Interviewer: The target is the universal stress protein UspA from Micrococcaceae: MAIILAAADSPAGHAARDFAVQEARRRDTDLVVFPVDGSEPDAAAFDYQRVSFERAAARSRDAVGDLVDLTNREDVEAVVVGVRRRSPAGKIFLGSSAQQIILESAVPVISVKPAPGH

The starting binder is a nanobody, numbered sequentially along its chain: QVQLVETGGGLVQPGGSLRLSCTASGFISDHDSLYWVRQAPGKGLEWLSGIRIGTGRLSYARSVKGRFTISRDNAKNTLYLQMNSLQPDDTAVYFCVKIDNGNDDEPTENYWGQGTQVTVSS

Predicted complex (target, then binder):
């Protein structure tokens, strides 16, 4: 069994990463790290042995669509995605990646709020 | 500003087929997605299918995969939903929706048509 992290190099993405590691450990599952913003995930940030890294196809201009396709894999239980703020003190909102994942995912989506002050 | 108009709904027997059309007027960019969404009587909204304009990627909910086909005619600025093997549970108002996927730093903007009624009755 596996959970997917929609990885992004942002405060929301880092909060989602930290939650996803805890959740994968709690579930005793694989963690699939899938970047959606073109960033390169830092393997050292994942204190978990059952981590794998997957990414959009080299010619893909739609990393989120590729992640959504991955949610159809039979061993995938959930997707973890970060939600963003308008400003450091502002309200949270759904950007295009988070909304697409929530609507199109074949499995439950866990939305993670950014840390306070980010 | 875009305006969306759905057509092609109607009454059909179980096992039958319908093709819905959604004609868009106004600007559609490569960042946009077009969706089909339905609302059955007394129920919430259910996403069915989508196309990402810039890439042409198609997506389907598990409940309709294999029965429904989304397509687009760029020359007519028209989105289609071919619905086959219709069952009573497919009875709903069907909406065309445009999602403005500007970027992840801003809330998405959603534009809805008026909807078209599909009724599957034995």
């Amino acid at each position: 069994m596996a959970i997917i992290l929609a990885a992004a190099d942002s405060p929301a993405g880092h909060a989602a990463r930290d939650f996803a590691v805890q959740e994968a450990r709690r579930r005793d599952t694989d963690l699939v790290v899938f970047p959606v913003d073109g960033s390169e995930p830092d393997a050292a940030a994942f204190d978990y042995q059952r981590v794998s890294f997957e990414r959009a196809a080299a010619r893909s201009r739609d990393a989120v669509g590729d992640l959504v396709d991955l949610t159809n894999r039979e061993d995938v239980e959930a997707v973890v995605v970060g939600v963003r703020r308008r400003s450091p003190a502002g309200k949270i909102f759904l950007g295009s990646s988070a909304q697409q994942i929530i609507l199109e995912s074949a499995v439950p989506v866990i939305s993670v709020k950014p840390a306070p002050g980010h | 500003q875009v305006q969306l108009v759905e057509t092609g709904g109607g009454l059909v027997q179980p096992g039958g087929s319908l093709r819905l059309s959604c004609t868009a007027s106004g600007f559609i960019s490569d960042h946009d997605s077009l969706y089909w969404v339905r609302q059955a009587p007394g129920k919430g909204l259910e996403w069915l299918s989508g196309i990402r304009i810039g890439t042409g990627r198609l997506s389907y909910a598990r409940s309709v995969k294999g029965r429904f086909t989304i397509s687009r005619d760029n020359a007519k600025n028209t989105l289609y939903l071919q619905m086959n093997s219709l069952q009573p549970d497919d009875t709903a108002v069907y909406f065309c929706v445009k999602i403005d996927n500007g970027n992840d730093d801003e809330p998405t903007e959603n534009y809805w048509g008026q909807g078209t009624q599909v009724t599957v009755s034995s």

Where does it sit?

Designer: On a patch of helices and loops. Its CDR2 faces the target's acidic D62, D66 and D69, CDR1 and the framework cover target L103 and E104, and CDR3 runs along target F93 to Q99. Every structure and effect here is computed rather than measured, with outcomes resting on how a prediction model scores the interface.

Interviewer: What does S59N do in CDR2?

Designer: It ranks better and becomes the incumbent. Serine already hydrogen-bonds to target E104. Asparagine keeps that bond and adds one to the same residue's backbone, probably because its longer amide can reach both.

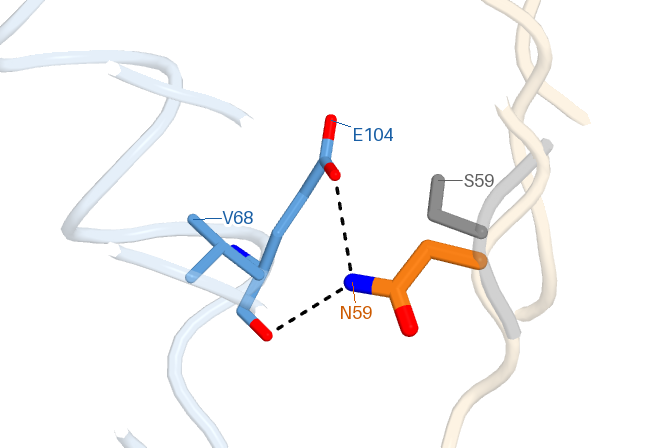
S59N beside target V68 and E104, with the old side chain gray, the new one orange and target residues blue. Each close-up shows one of several predicted models, with close polar atoms joined by dashes; some don't hold up in repeat predictions, and the text doesn't count them.

Interviewer: And R57K, in the same loop?

Designer: That variant is far inferior by the score. Arginine forms salt bridges with target D62, D66 and D69 and hydrogen-bonds to the backbone of target G65. With lysine, the binder cannot be placed confidently. Charge alone seems insufficient, perhaps because arginine's broad guanidinium can engage several partners at once.

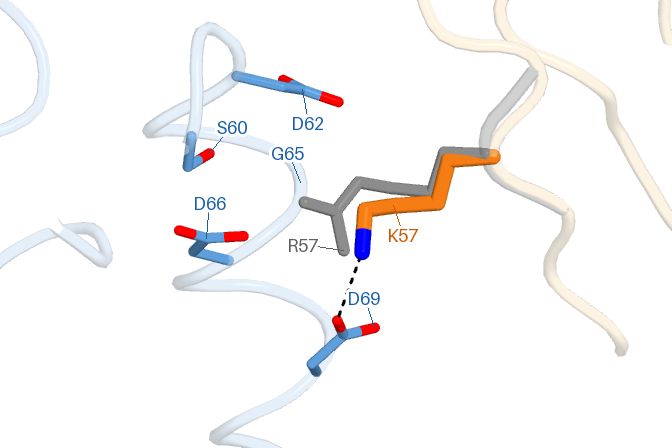
R57K with target S60, D62, G65, D66 and D69.

Interviewer: How does Y35N fare in CDR1?

Designer: It comes out far behind in the prediction. Tyrosine lies against target L103 and E104 and hydrogen-bonds to the latter. Asparagine is plausibly too short for that job, though the variant yields no reliable pose to inspect.

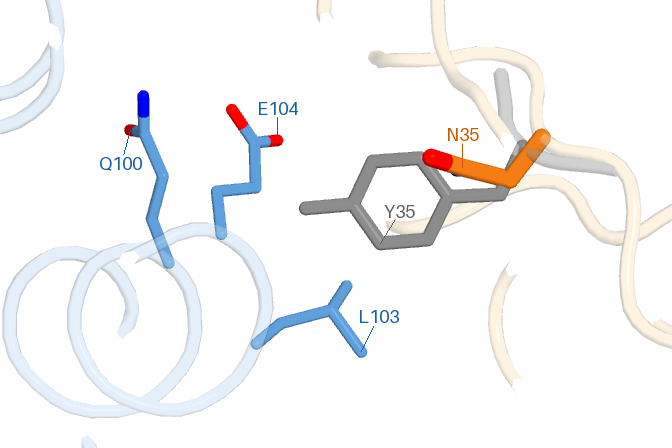
Y35N with target Q100, L103 and E104.

Interviewer: What about D100E in CDR3?

Designer: It is computed to be favorable and joins S59N in the incumbent. The side chain gains a methylene and keeps its charge, but neither version touches the target consistently, so the contacts don't explain the gain.

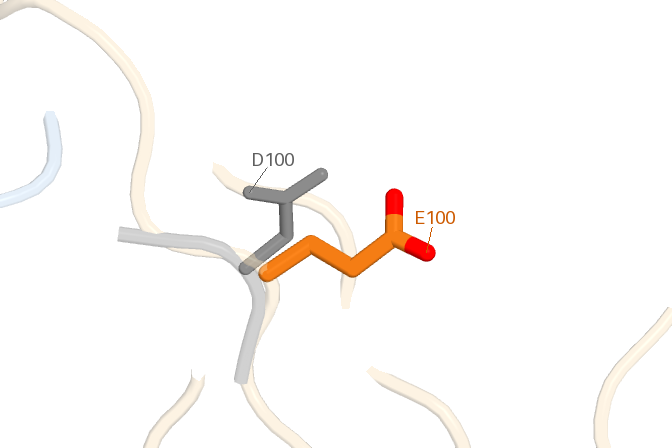
D100E, with no target residue near enough to draw.

Interviewer: Suppose N59S restores the serine?

Designer: The reversal ranks worse, so asparagine stays. Serine still hydrogen-bonds to target E104 but lacks asparagine's packing against it, and binder Y35 stops packing there too. A snug fit around this glutamate appears to matter.

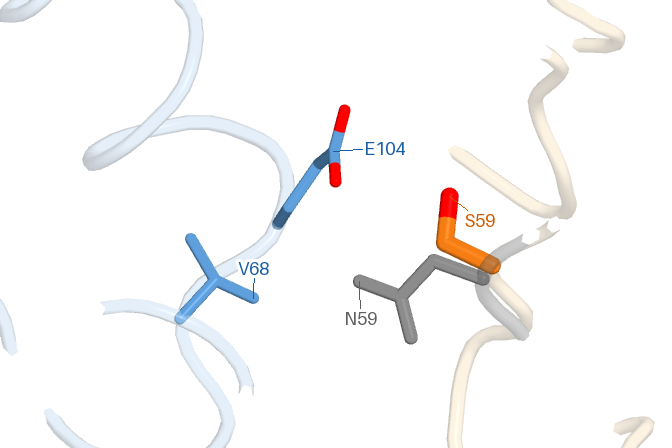
N59S beside target V68 and E104.

Interviewer: What happens with H31N in CDR1?

Designer: The variant is superior by the score, making the incumbent H31N/S59N/D100E. A small amide replaces the imidazole ring, but neither has a lasting contact with the target, which leaves the cause unclear.

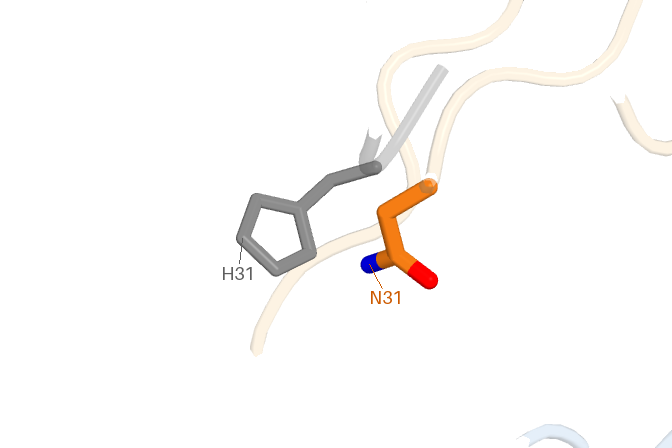
H31N, with no target residue within drawing range.

Interviewer: And G102A in CDR3?

Designer: It is expected to hurt considerably. Glycine only grazes target S96, and alanine has no steady contact, although binder D104 gains a hydrogen bond to that serine. Such small changes hardly explain the drop. The loop may need a backbone shape that glycine adopts more easily.

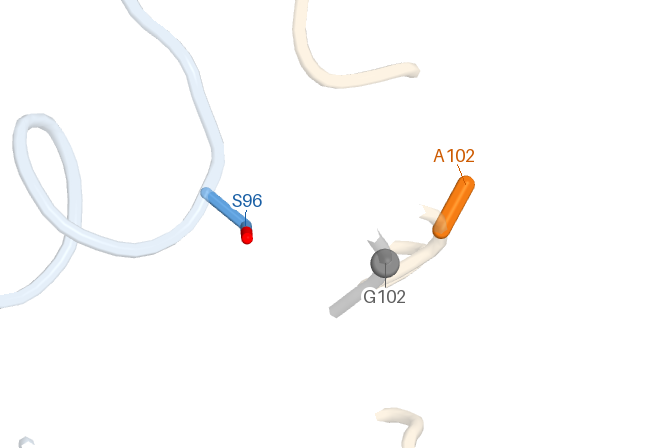
G102A near target S96.

Interviewer: What does Y35F give?

Designer: A far worse ranking. Phenylalanine still rests on target L103, but without the hydroxyl it loses both the hydrogen bond and the packing with target E104. CDR3 contacts also shift, with binder T108 trading bonds to the backbone of target L94 and G95 for one to target Q99. The ring alone apparently isn't enough.

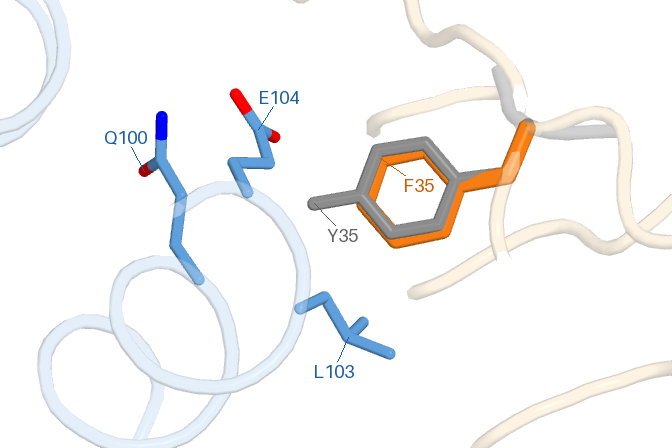
Y35F with target Q100, L103 and E104.

Interviewer: How about T55S in CDR2?

Designer: It is computed to be unfavorable. Both residues merely brush target D62, so the contacts offer no explanation. Threonine's branched side chain might help shape the loop.

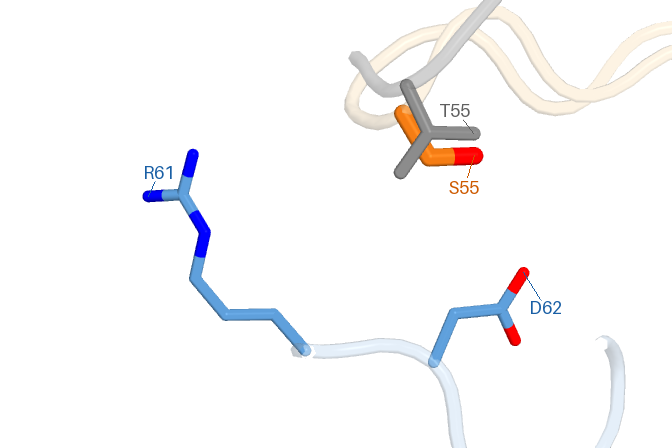
T55S near target R61 and D62.

Interviewer: And nearby R52N?

Designer: That mutation ranks far worse. Arginine packs against target D62, forms a salt bridge with it and hydrogen-bonds to target Q100. Short, neutral asparagine scarcely reaches the aspartate, and binder N59 also loses its bond to the backbone of target E104. The arginine seems to link two parts of the site.

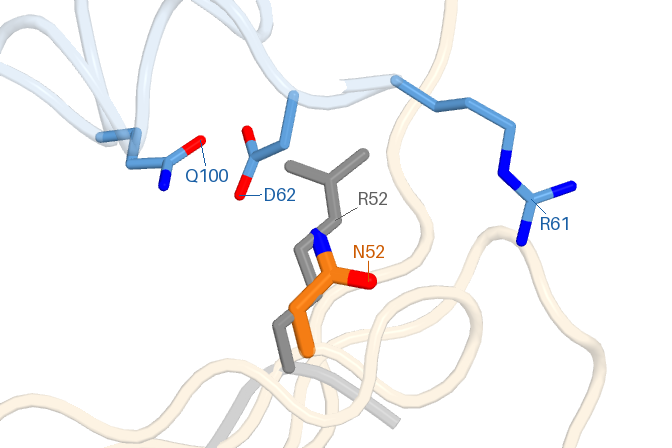
R52N with target R61, D62 and Q100.

Interviewer: What is the result for G102Y?

Designer: In the prediction it falls far behind the incumbent. Glycine's faint contact with target S96 goes, and the ring finds no steady partner. Binder T108 gains a bond to target Q99 but loses hydrogen bonds to the backbone of target L94, G95 and S96. Together with alanine, this suggests that the loop tolerates side chains poorly here.

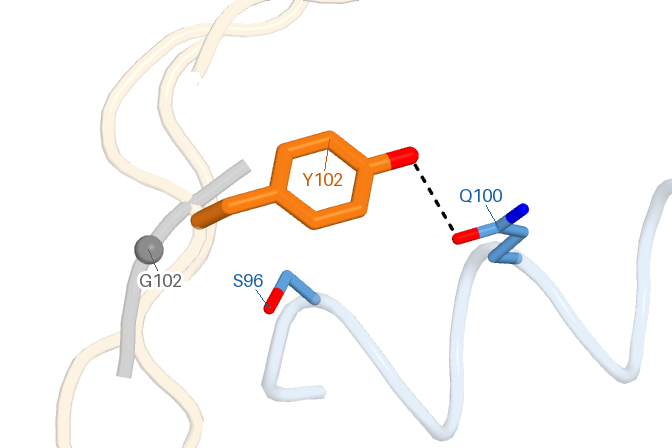
G102Y near target S96 and Q100.

Interviewer: Where does Y35G land?

Designer: It is computed to be strongly unfavorable. Glycine removes the side chain that meets target L103 and E104, and no trustworthy pose emerges. The asparagine, phenylalanine and glycine results all fit a need for ring and hydroxyl together.

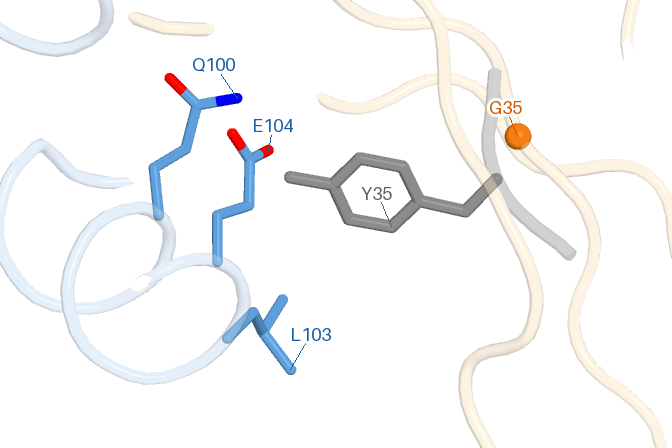
Y35G with target Q100, L103 and E104.

Interviewer: What about D104Y in the binder's CDR3?

Designer: By the score it is much inferior. Aspartate hydrogen-bonds to the backbone of target S96 and S97 and to the S97 side chain, at the start of a helix, where a carboxylate is generally well suited. Tyrosine packs against target A8, V36, D37 and S97 but makes none of those bonds, and binder T108 loses backbone bonds too. Wider contact seems a poor trade for that polar fit.

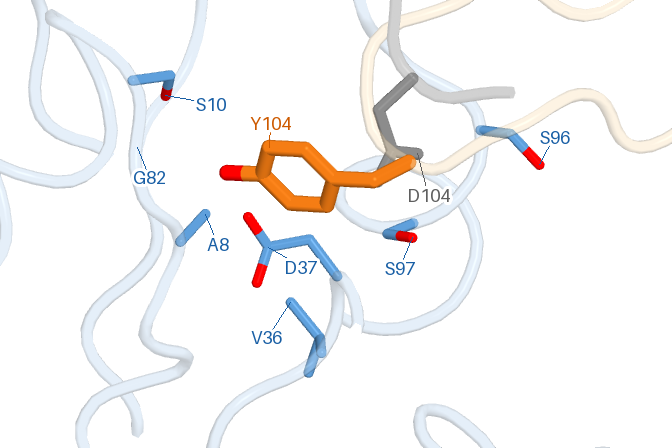
D104Y among target A8, V36, D37, S96 and S97.

Interviewer: How does N59H compare?

Designer: It comes out behind the incumbent. Histidine still leans on target E104 but makes neither of asparagine's hydrogen bonds to it, and binder W47 loses its packing there. The rigid ring probably cannot place its donors as the amide does.

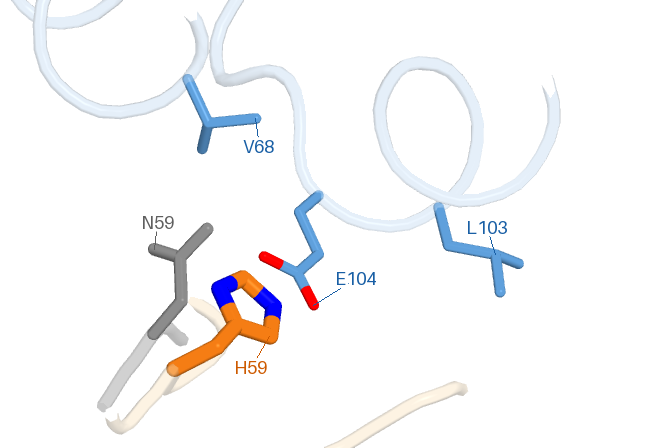
N59H beside target V68, L103 and E104.

Interviewer: And R52S?

Designer: This one is expected to hurt. Serine keeps none of arginine's contacts with target D62 and Q100, again pointing to a need for reach and positive charge. The contacts don't reveal why the penalty is milder than with asparagine.

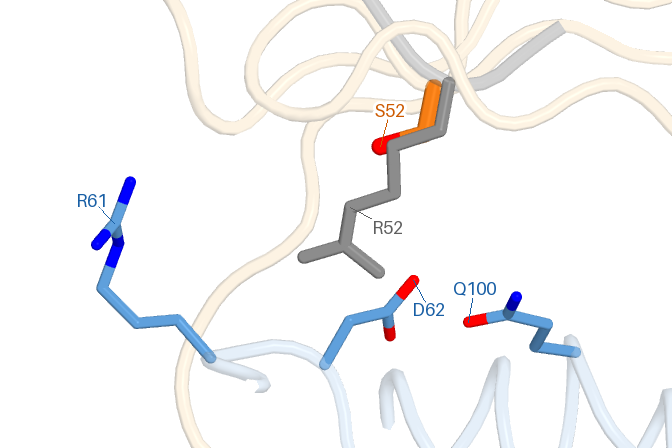
R52S with target R61, D62 and Q100.

Interviewer: What does T55Q do?

Designer: It ranks worse. Glutamine packs against target R61 and D62, whereas threonine only skims the latter, so added contact brings no predicted benefit. Like serine, glutamine lacks threonine's branch next to the backbone, which may be what the loop prefers.

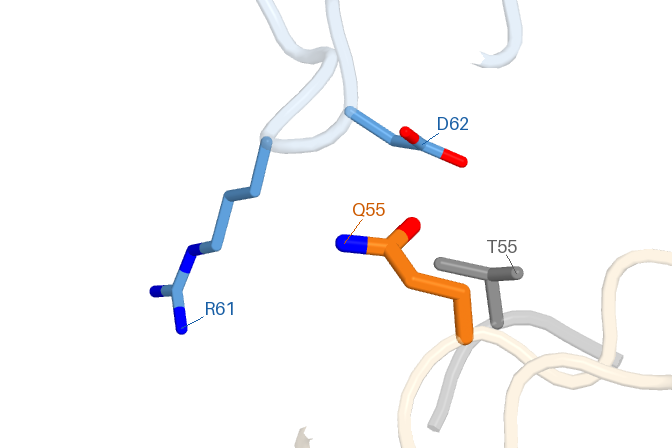
T55Q near target R61 and D62.

Interviewer: Which design is best overall?

Designer: H31N/S59N/D100E, which ranks far better than the start and has a confidently predicted interface. Its sequence is: QVQLVETGGGLVQPGGSLRLSCTASGFISDNDSLYWVRQAPGKGLEWLSGIRIGTGRLNYARSVKGRFTISRDNAKNTLYLQMNSLQPDDTAVYFCVKIENGNDDEPTENYWGQGTQVTVSS

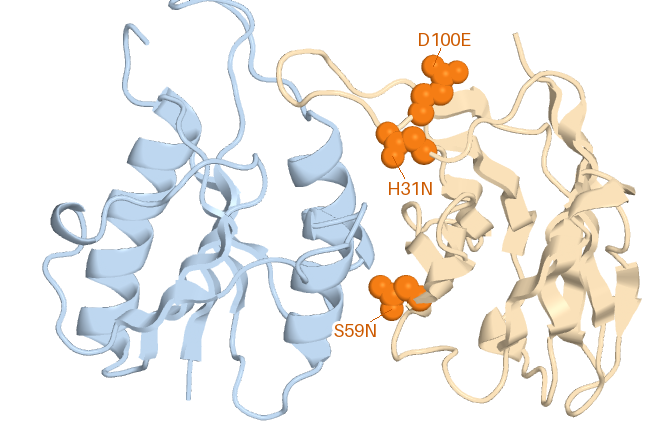
The final complex, with the target pale blue, the binder pale orange and the side chains changed by H31N/S59N/D100E as orange spheres.

Interviewer: So what does this target want from a binder?

Designer: The predictions favor three anchors. Arginines at binder positions 52 and 57 meet the acidic patch around target D62. A tyrosine at binder 35 and an asparagine at 59 hydrogen-bond to target E104, with the ring covering target L103. An aspartate at binder 104 holds the backbone of target S96 and S97. Binder W47, R62, N101, D105, P107, T108 and N110 also make modelled contacts, but no variant tests them.

Where contact is faint or absent, the predictions prefer binder G102, T55, N31 and E100, for less certain reasons. They disfavor shortening the arginines, stripping the tyrosine's hydroxyl, adding a side chain at 102, and exchanging well-placed hydrogen bonds for bulk.